# Side-chain swaps in a minibinder against rat 5-hydroxymethyl-dUMP N-hydrolase

The target was 5-hydroxymethyl-dUMP N-hydrolase from Rattus norvegicus.

Target sequence: AASGEQAPCSVYFCGSIRGGREDQALYARIVSRLRRYGKVLTEHVADAELEPLGEEAAGGDQFIHEQDLNWLQQADVVVAEVTQPSLGVGYELGRAVALGKPILCLFRPQSGRVLSAMIRGAADGSRFQVWDYAEGEVETMLDRYFEAYLPQKTASSSHPSA

Starting binder sequence: QEIWKNYQYAYRRNFRRILREGEQDYFSDEALALLEEIYYAESEEEFYELVDALNEAMGGVAGLLLK

Computed backbone of the complex, before any changes:
């Protein structure tokens, strides 16, 4: 009887662990806030019950790649912190676009970095959004995004219009 | 077939990269010690307990180290 209380959506979080301690603490805050809105798929640090999609002969890197794609396919929304450049995050965003996922990218201009045109130029104000933020406002930014998204999610047609 | 060993492979690869590239300062001493223990884990039970501890030590983002 309690099994019907799952969160209403699945959220896939992307970020680069190579941005240092301050980025990791910020990512932890982001993931913590995202839990209000859904199951955060990236919290699966290893999944004993997940079967590889037939790629056991291919080895460790192919296993990780196939698992990542499986989680992206399950996601209702993708949230990426894109301040630290990462080939992996960029690849994930490209695959998420191809899968038709709604995407929020979060960028901190005070980092002194310049966000790639491949990401910033992909913004369309709808399914691919790129929001600049200051570190202290990240929870507010997430709340604004998901509050606009959640009312559409609870309508009788279960997805926002693309 | 041994799913946990595929995950251990990924954590091992990234731990060696951290050491090779001098990125130890990106992580707490606790996280680094847990990554070393994960590197040498010899059973599924030990592995998953250590990964759970690593994730707690990192505030819920240890899965980013799989990639």
């Amino acid at each position: 009887a309690a099994s019907g209380e799952q969160a209403p959506c699945s959220v896939y979080f992307c970020g680069s662990i190579r941005g240092g301690r301050e980025d990791q603490a910020l990512y932890a805050r982001i993931v913590s806030r995202l839990r209000r809105y859904g199951k955060v798929l990236t919290e699966h640090v290893a999944d004993a019950e997940l079967e590889p999609l037939g790629e056991e002969a291919a080895g460790g890197d192919q296993f990780i790649h196939e698992q990542d794609l499986n989680w992206l396919q399950q996601a209702d929304v993708v949230v990426a912190e894109v301040t630290q450049p990462s080939l992996g995050v960029g690849y994930e965003l490209g695959r998420a676009v191809a899968l038709g996922k709604p995407i929020l990218c979060l960028f901190r201009p005070q980092s002194g970095r310049v966000l790639s045109a491949m990401i910033r130029g992909a913004a369309d104000g709808s399914r691919f959004q790129v929001w600049d933020y200051a570190e202290g406002e990240v929870e507010t930014m997430l709340d604004r995004y998901f509050e606009a998204y959640l009312p559409q999610k609870t309508a009788s047609s279960s997805h926002p219009s693309a | 077939q041994e799913i946990w060993k595929n995950y251990q492979y990924a954590y091992r690869r990234n731990f060696r990269r951290i050491l090779r590239e001098g990125e130890q300062d990106y992580f707490s001493d606790e996280a680094l010690a847990l990554l070393e223990e994960i590197y040498y884990a010899e059973s599924e039970e030990e592995f998953y307990e250590l990964v759970d501890a690593l994730n707690e030590a990192m505030g819920g983002v240890a899965g980013l180290l799989l990639k």

All structures and effects on binding were computed rather than measured, and may be mistaken.

## 1. Position 3

With arginine in place of Ile3, in the binder's first helix, the modelled interaction became stronger. Isoleucine had rested against the target's Phe63. Arginine formed a salt bridge with target Glu56 and a hydrogen bond to the backbone of target Leu50. A long, positively charged side chain probably suited this acidic loop. This candidate became the baseline.

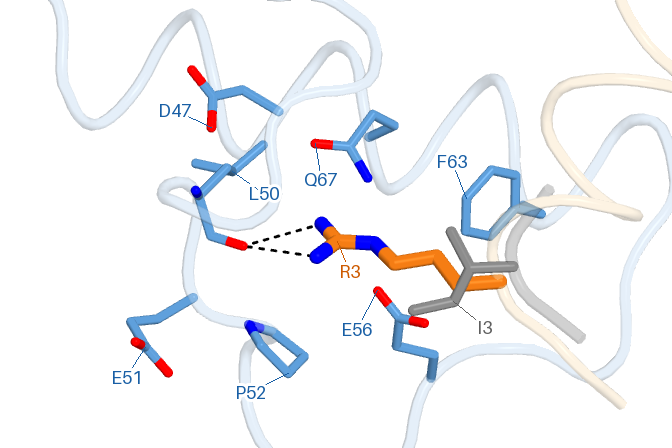
Arginine (orange) in place of Ile3 (gray), with target residues including Leu50, Glu56 and Phe63 in blue. Here and below, any dashes link polar atoms that lie close in one sampled model; the text follows the consensus of the predictions, so the two can differ.

## 2. Positions 7, 26 and 67

Glutamine in place of Tyr7, tryptophan in place of Tyr26 and methionine in place of Lys67 together weakened the modelled interaction. In the first helix, Gln7 kept the hydrogen bond to target Gln67 but lost touch with target Ala46. In the loop, Trp26 gained hydrogen bonds to the target backbone at Ile17, Gly19 and Gly20.

At the binder's tail, methionine gave up lysine's salt bridges with target Asp68 and Glu92 and its hydrogen bond to target Tyr12. Losing that charge pairing may have outweighed the gains, though no swap was isolated. The baseline stayed.

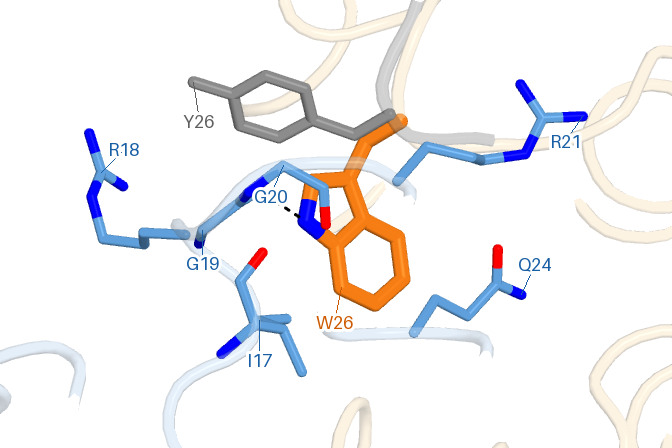
Tryptophan in place of Tyr26, beside target Ile17, Gly19, Gly20 and Gln24.

## 3. Position 26

Aspartate in place of Tyr26 left the modelled interaction about the same. The smaller loop residue no longer lay against target Arg18, but it still touched target Gly20, and its backbone still hydrogen-bonded to target Gln24. The aromatic ring therefore seemed dispensable. The candidate was not adopted.

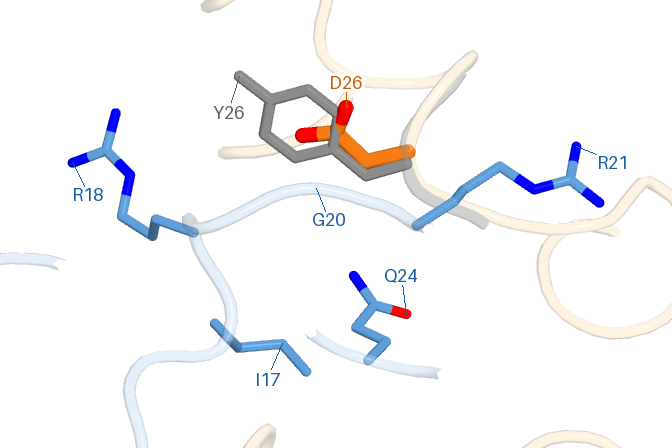
Aspartate in place of Tyr26, near target Arg18, Gly20 and Gln24.

## 4. Positions 6, 26 and 57

The modelled interaction grew stronger with glycine in place of Asn6, aspartate in place of Tyr26 and valine in place of Ala57. Gly6, in the first helix, only grazed target Phe63, which asparagine had pressed against. Asp26 behaved as before, and position 57, in the third helix, had no lasting target contact with either side chain.

Elsewhere, binder Arg3 moved its hydrogen bond from the backbone of target Leu50 to that of Glu51, binder Leu64 reached target Phe13, and binder Lys67 lost its salt bridge with target Asp68. Since Asp26 alone had been neutral, the gain presumably involved Gly6, Val57 or the combination. All three swaps entered the baseline.

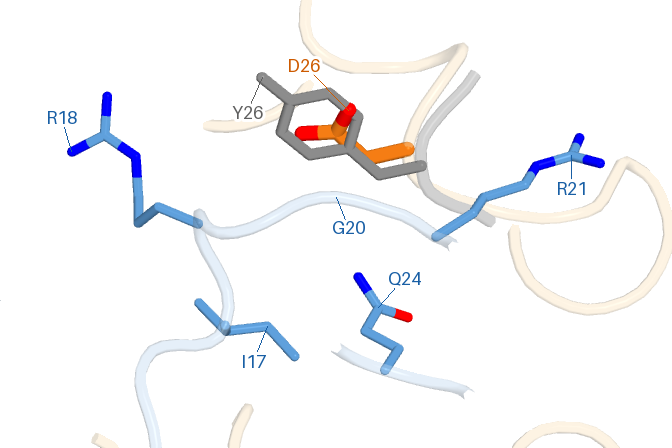
Aspartate in place of Tyr26, with target Ile17, Arg18, Gly20, Arg21 and Gln24.

## 5. Position 48

Phenylalanine in place of Tyr48, in the third helix, made no appreciable difference to the modelled interaction. Either ring sat against the target's Val45 and Ala46, which suggested that this small nonpolar patch had little use for the tyrosine hydroxyl. The baseline kept Tyr48.

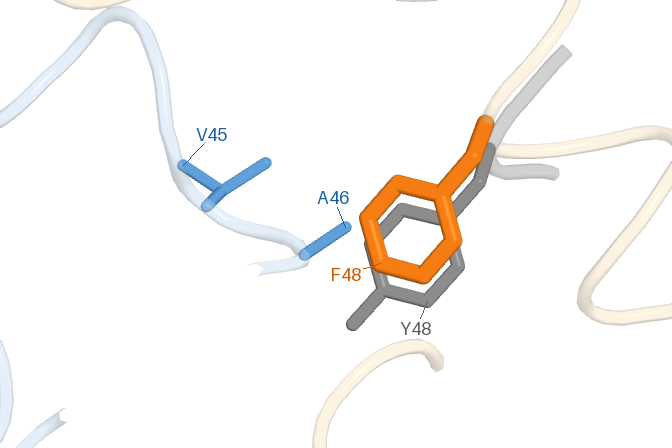
Phenylalanine in place of Tyr48, next to target Val45 and Ala46.

## 6. Positions 9 and 11

Histidine in place of Tyr9 and glutamate in place of Tyr11, both in the first helix, made the modelled interaction far weaker. Tyr9 had covered target Gly60, Asp61 and Ile64 and hydrogen-bonded to Asp61, whereas the shorter histidine met only target Gly59. Tyr11 had held no steady contact, and Glu11 just brushed target Val45.

The loss of Tyr9's reach and hydroxyl was a plausible cause, although a charge beside nonpolar Val45 could also have contributed. Neither swap was kept.

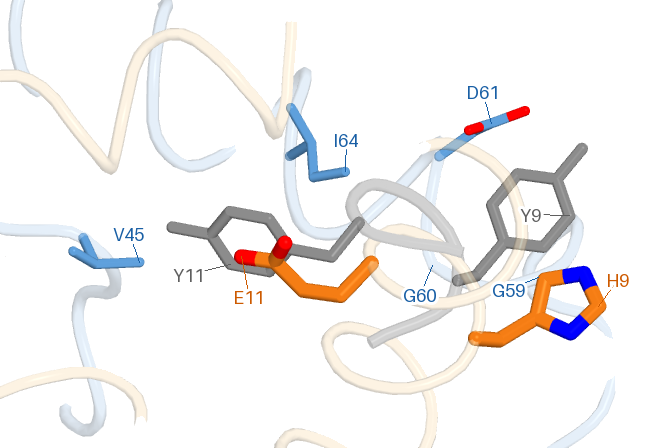
Histidine in place of Tyr9 and glutamate in place of Tyr11, with target Val45, Gly59, Gly60, Asp61 and Ile64.

## 7. Positions 2 and 27

With proline in place of Glu2 and tyrosine in place of Phe27, the modelled interaction held roughly level. Glu2, near the binder's amino terminus, had only skimmed target Ala57, so proline had little to lose. In the loop, Tyr27 retained the backbone hydrogen bond to target Arg21 and the contact with target Gln24. It let go of target Ile17, which binder Arg17 now touched, perhaps in compensation. The baseline was unchanged.

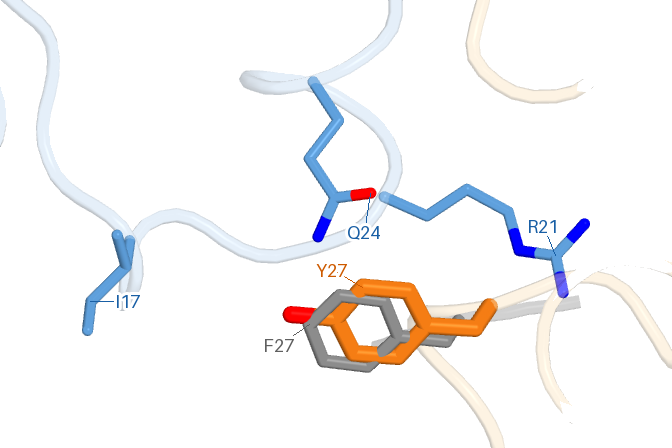
Tyrosine in place of Phe27, alongside target Ile17, Arg21 and Gln24.

## 8. Positions 24 and 48

Glutamate in place of Gln24, paired with phenylalanine in place of Tyr48, gave much the same modelled interaction as the baseline. The binder's loop position 24 had no persistent target contact before or after, and Phe48 again preserved the packing against target Val45 and Ala46. Both swaps appeared tolerated, but neither was carried forward.

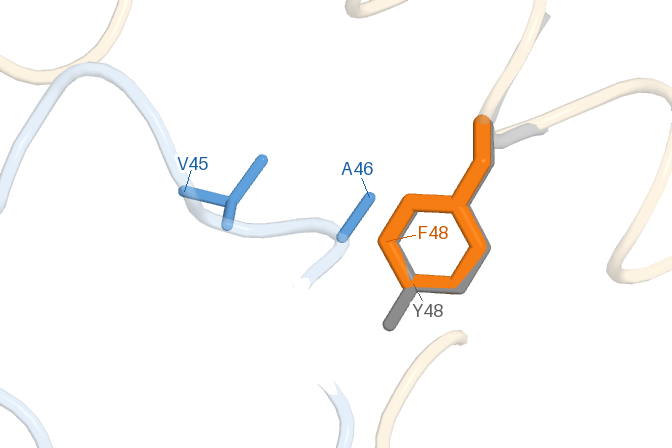
Phenylalanine in place of Tyr48, shown with target Val45 and Ala46.

## 9. Positions 13 and 25

A far weaker modelled interaction followed from lysine in place of Arg13 and asparagine in place of Asp25. Yet Lys13, in the first helix, still formed the salt bridge with target Asp61, and Asn25, in the loop, kept the backbone hydrogen bond to target Arg21.

These contacts did not explain so large a drop. Binder Tyr7 and Tyr9 lost touch with target Val45 and Gly60, respectively, so the helix may have shifted. Removing a negative charge near the target's Arg18 and Arg21 was another possible cause. The candidate was set aside.

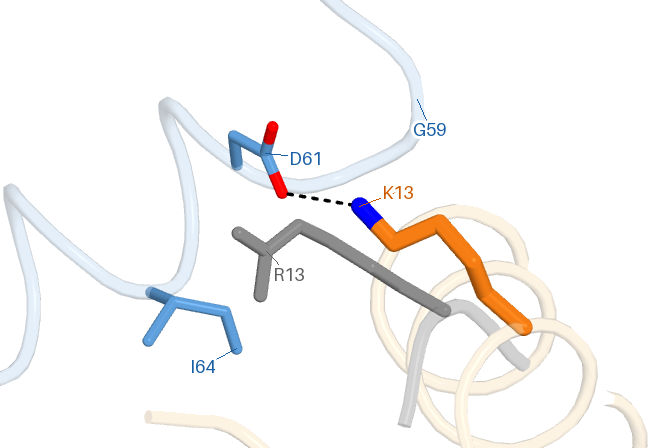
Lysine in place of Arg13, near target Gly59, Asp61 and Ile64.

## 10. Position 66

The modelled interaction was essentially unchanged by phenylalanine in place of Leu66, in the fourth helix. Leucine had touched target Val45 and Trp71. The larger ring kept Trp71 and traded Val45 for target Phe63, Ile64 and Gln67. Meanwhile binder Arg3 lost its own contact with Phe63, so the new packing may have been offset nearby. Leu66 remained in the baseline.

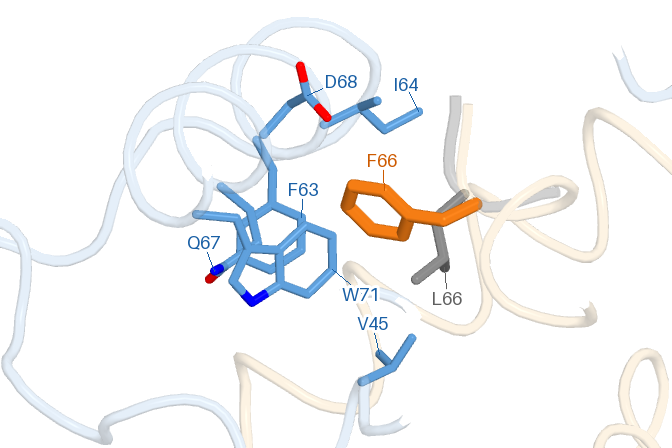
Phenylalanine in place of Leu66, among target Val45, Phe63, Ile64, Gln67 and Trp71.

## 11. Position 48

Histidine in place of Tyr48 weakened the modelled interaction. It stayed against target Val45 but no longer reached target Ala46. Because phenylalanine had served as well as tyrosine, the missing hydroxyl was an unlikely cause. More probably, the smaller and more polar ring covered this hydrophobic patch less well. The swap was dropped.

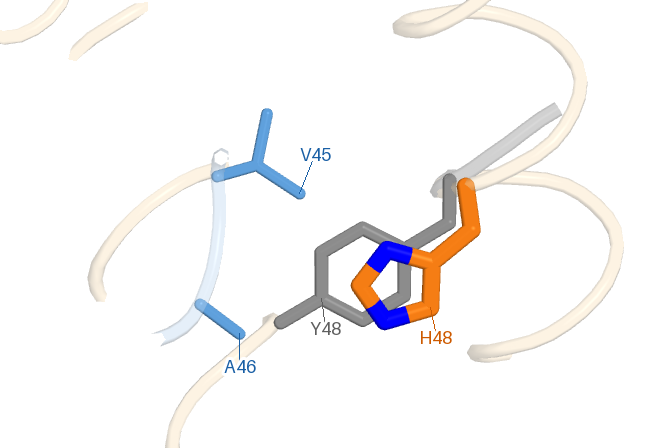
Histidine in place of Tyr48, beside target Val45 and Ala46.

## 12. Positions 15 and 52

With tyrosine in place of Phe15 and glutamate in place of Asp52, the modelled interaction came out stronger. Neither position, in the first and third helices respectively, made steady contact with the target before or after, so direct contacts did not account for the gain. Binder Asn55, about a helical turn from position 52, acquired a hydrogen bond to target Glu43, but that bond had also appeared in candidate 5 without benefit. Both swaps joined the baseline.

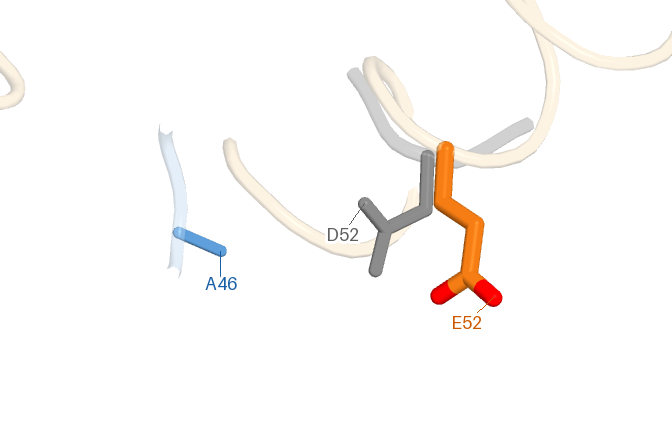
Glutamate in place of Asp52, with target Ala46.

## 13. Positions 26, 62 and 63

Glutamate in place of Asp26, isoleucine in place of Ala62 and proline in place of Gly63 left the modelled interaction much weaker. The binder could not be placed reliably on the target, so no new contacts could be read. Previously, Asp26 had engaged target Gly20 and Gln24, Ala62 had lacked a steady partner, and Gly63 had lightly touched target Thr42.

Proline lacks a backbone amide hydrogen and restricts the chain, so it may have disturbed the fourth helix, but its effect was not separated from the other swaps. The baseline stood.

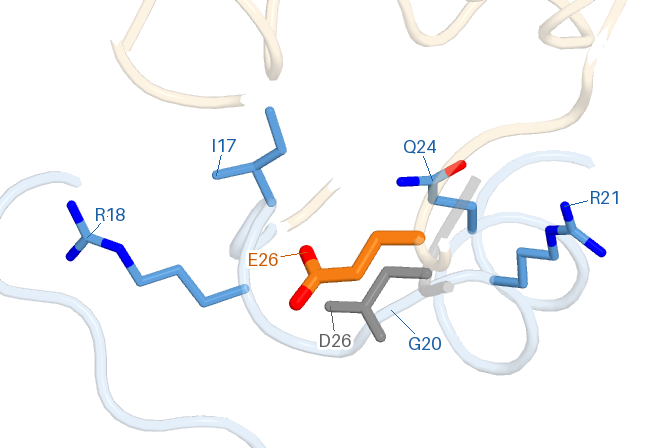
Glutamate in place of Asp26, with target Arg18, Gly20, Arg21 and Gln24.

## 14. Positions 13, 28 and 63

The modelled interaction weakened sharply with asparagine in place of Arg13, tryptophan in place of Ser28 and tyrosine in place of Gly63. Short, neutral Asn13 lost the salt bridge with target Asp61. In the loop, Trp28 leaned on target Ala25, where serine had only grazed target Arg21. Tyr63 lay against target Thr42 and Trp71 and hydrogen-bonded to Thr42 and the backbone of target Phe13.

The lost charge pair may have mattered more than these additions, or the bulky rings may have altered how the binder sat. None of the swaps was retained.

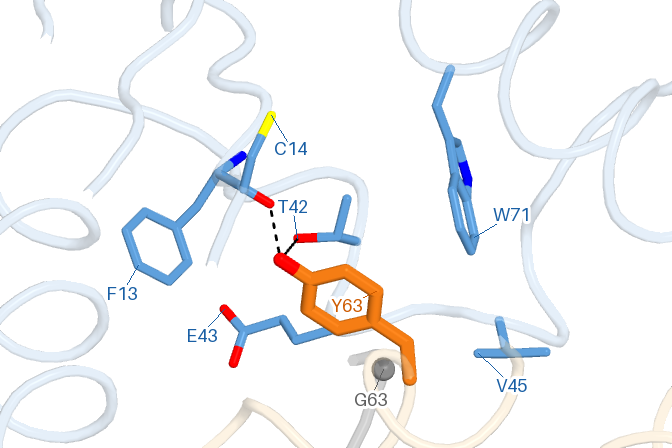
Tyrosine in place of Gly63, near target Phe13, Thr42 and Trp71.

## The design and its target

Candidate 12 was the best overall, with a modelled interaction far stronger than that of the starting binder. It carried Arg3, Gly6, Tyr15, Asp26, Glu52 and Val57.

Final binder sequence: QERWKGYQYAYRRNYRRILREGEQDDFSDEALALLEEIYYAESEEEFYELVEALNEVMGGVAGLLLK

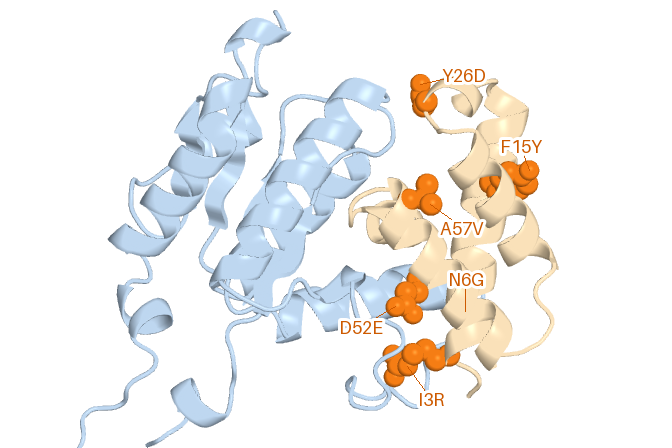
The whole final complex, with the target in pale blue, the binder in pale orange and side chains that differ from the start as orange spheres.

In the binder's first helix, the predictions favored arginine at position 3, the only swap to help on its own. It ended up hydrogen-bonded to target Gln67 and the backbone of target Glu51. They also favored keeping Tyr7 against target Phe63, Gln67 and Trp71, with Tyr9 and Arg13 engaging target Asp61, although that evidence came from combined swaps.

Elsewhere, the favored design matched charge to charge and nonpolar surface to nonpolar surface. Binder Glu21 and Glu23 paired with target Arg18, and binder Lys67 with target Glu92. Binder Phe27, Leu64 and Leu65 gathered around target Ile17, while binder Val61 met target Tyr27 and Val31; of these, only position 27 was varied. Tyrosine or phenylalanine suited positions 27 and 48, leucine or phenylalanine suited position 66, and position 26 needed no ring.

The predictions argued against histidine at position 48. With less certainty about the individual swaps, they also disfavored combinations that shortened Tyr7 or Tyr9, replaced Arg13, removed the charge of Asp25 or Lys67, or put proline or tyrosine in place of Gly63.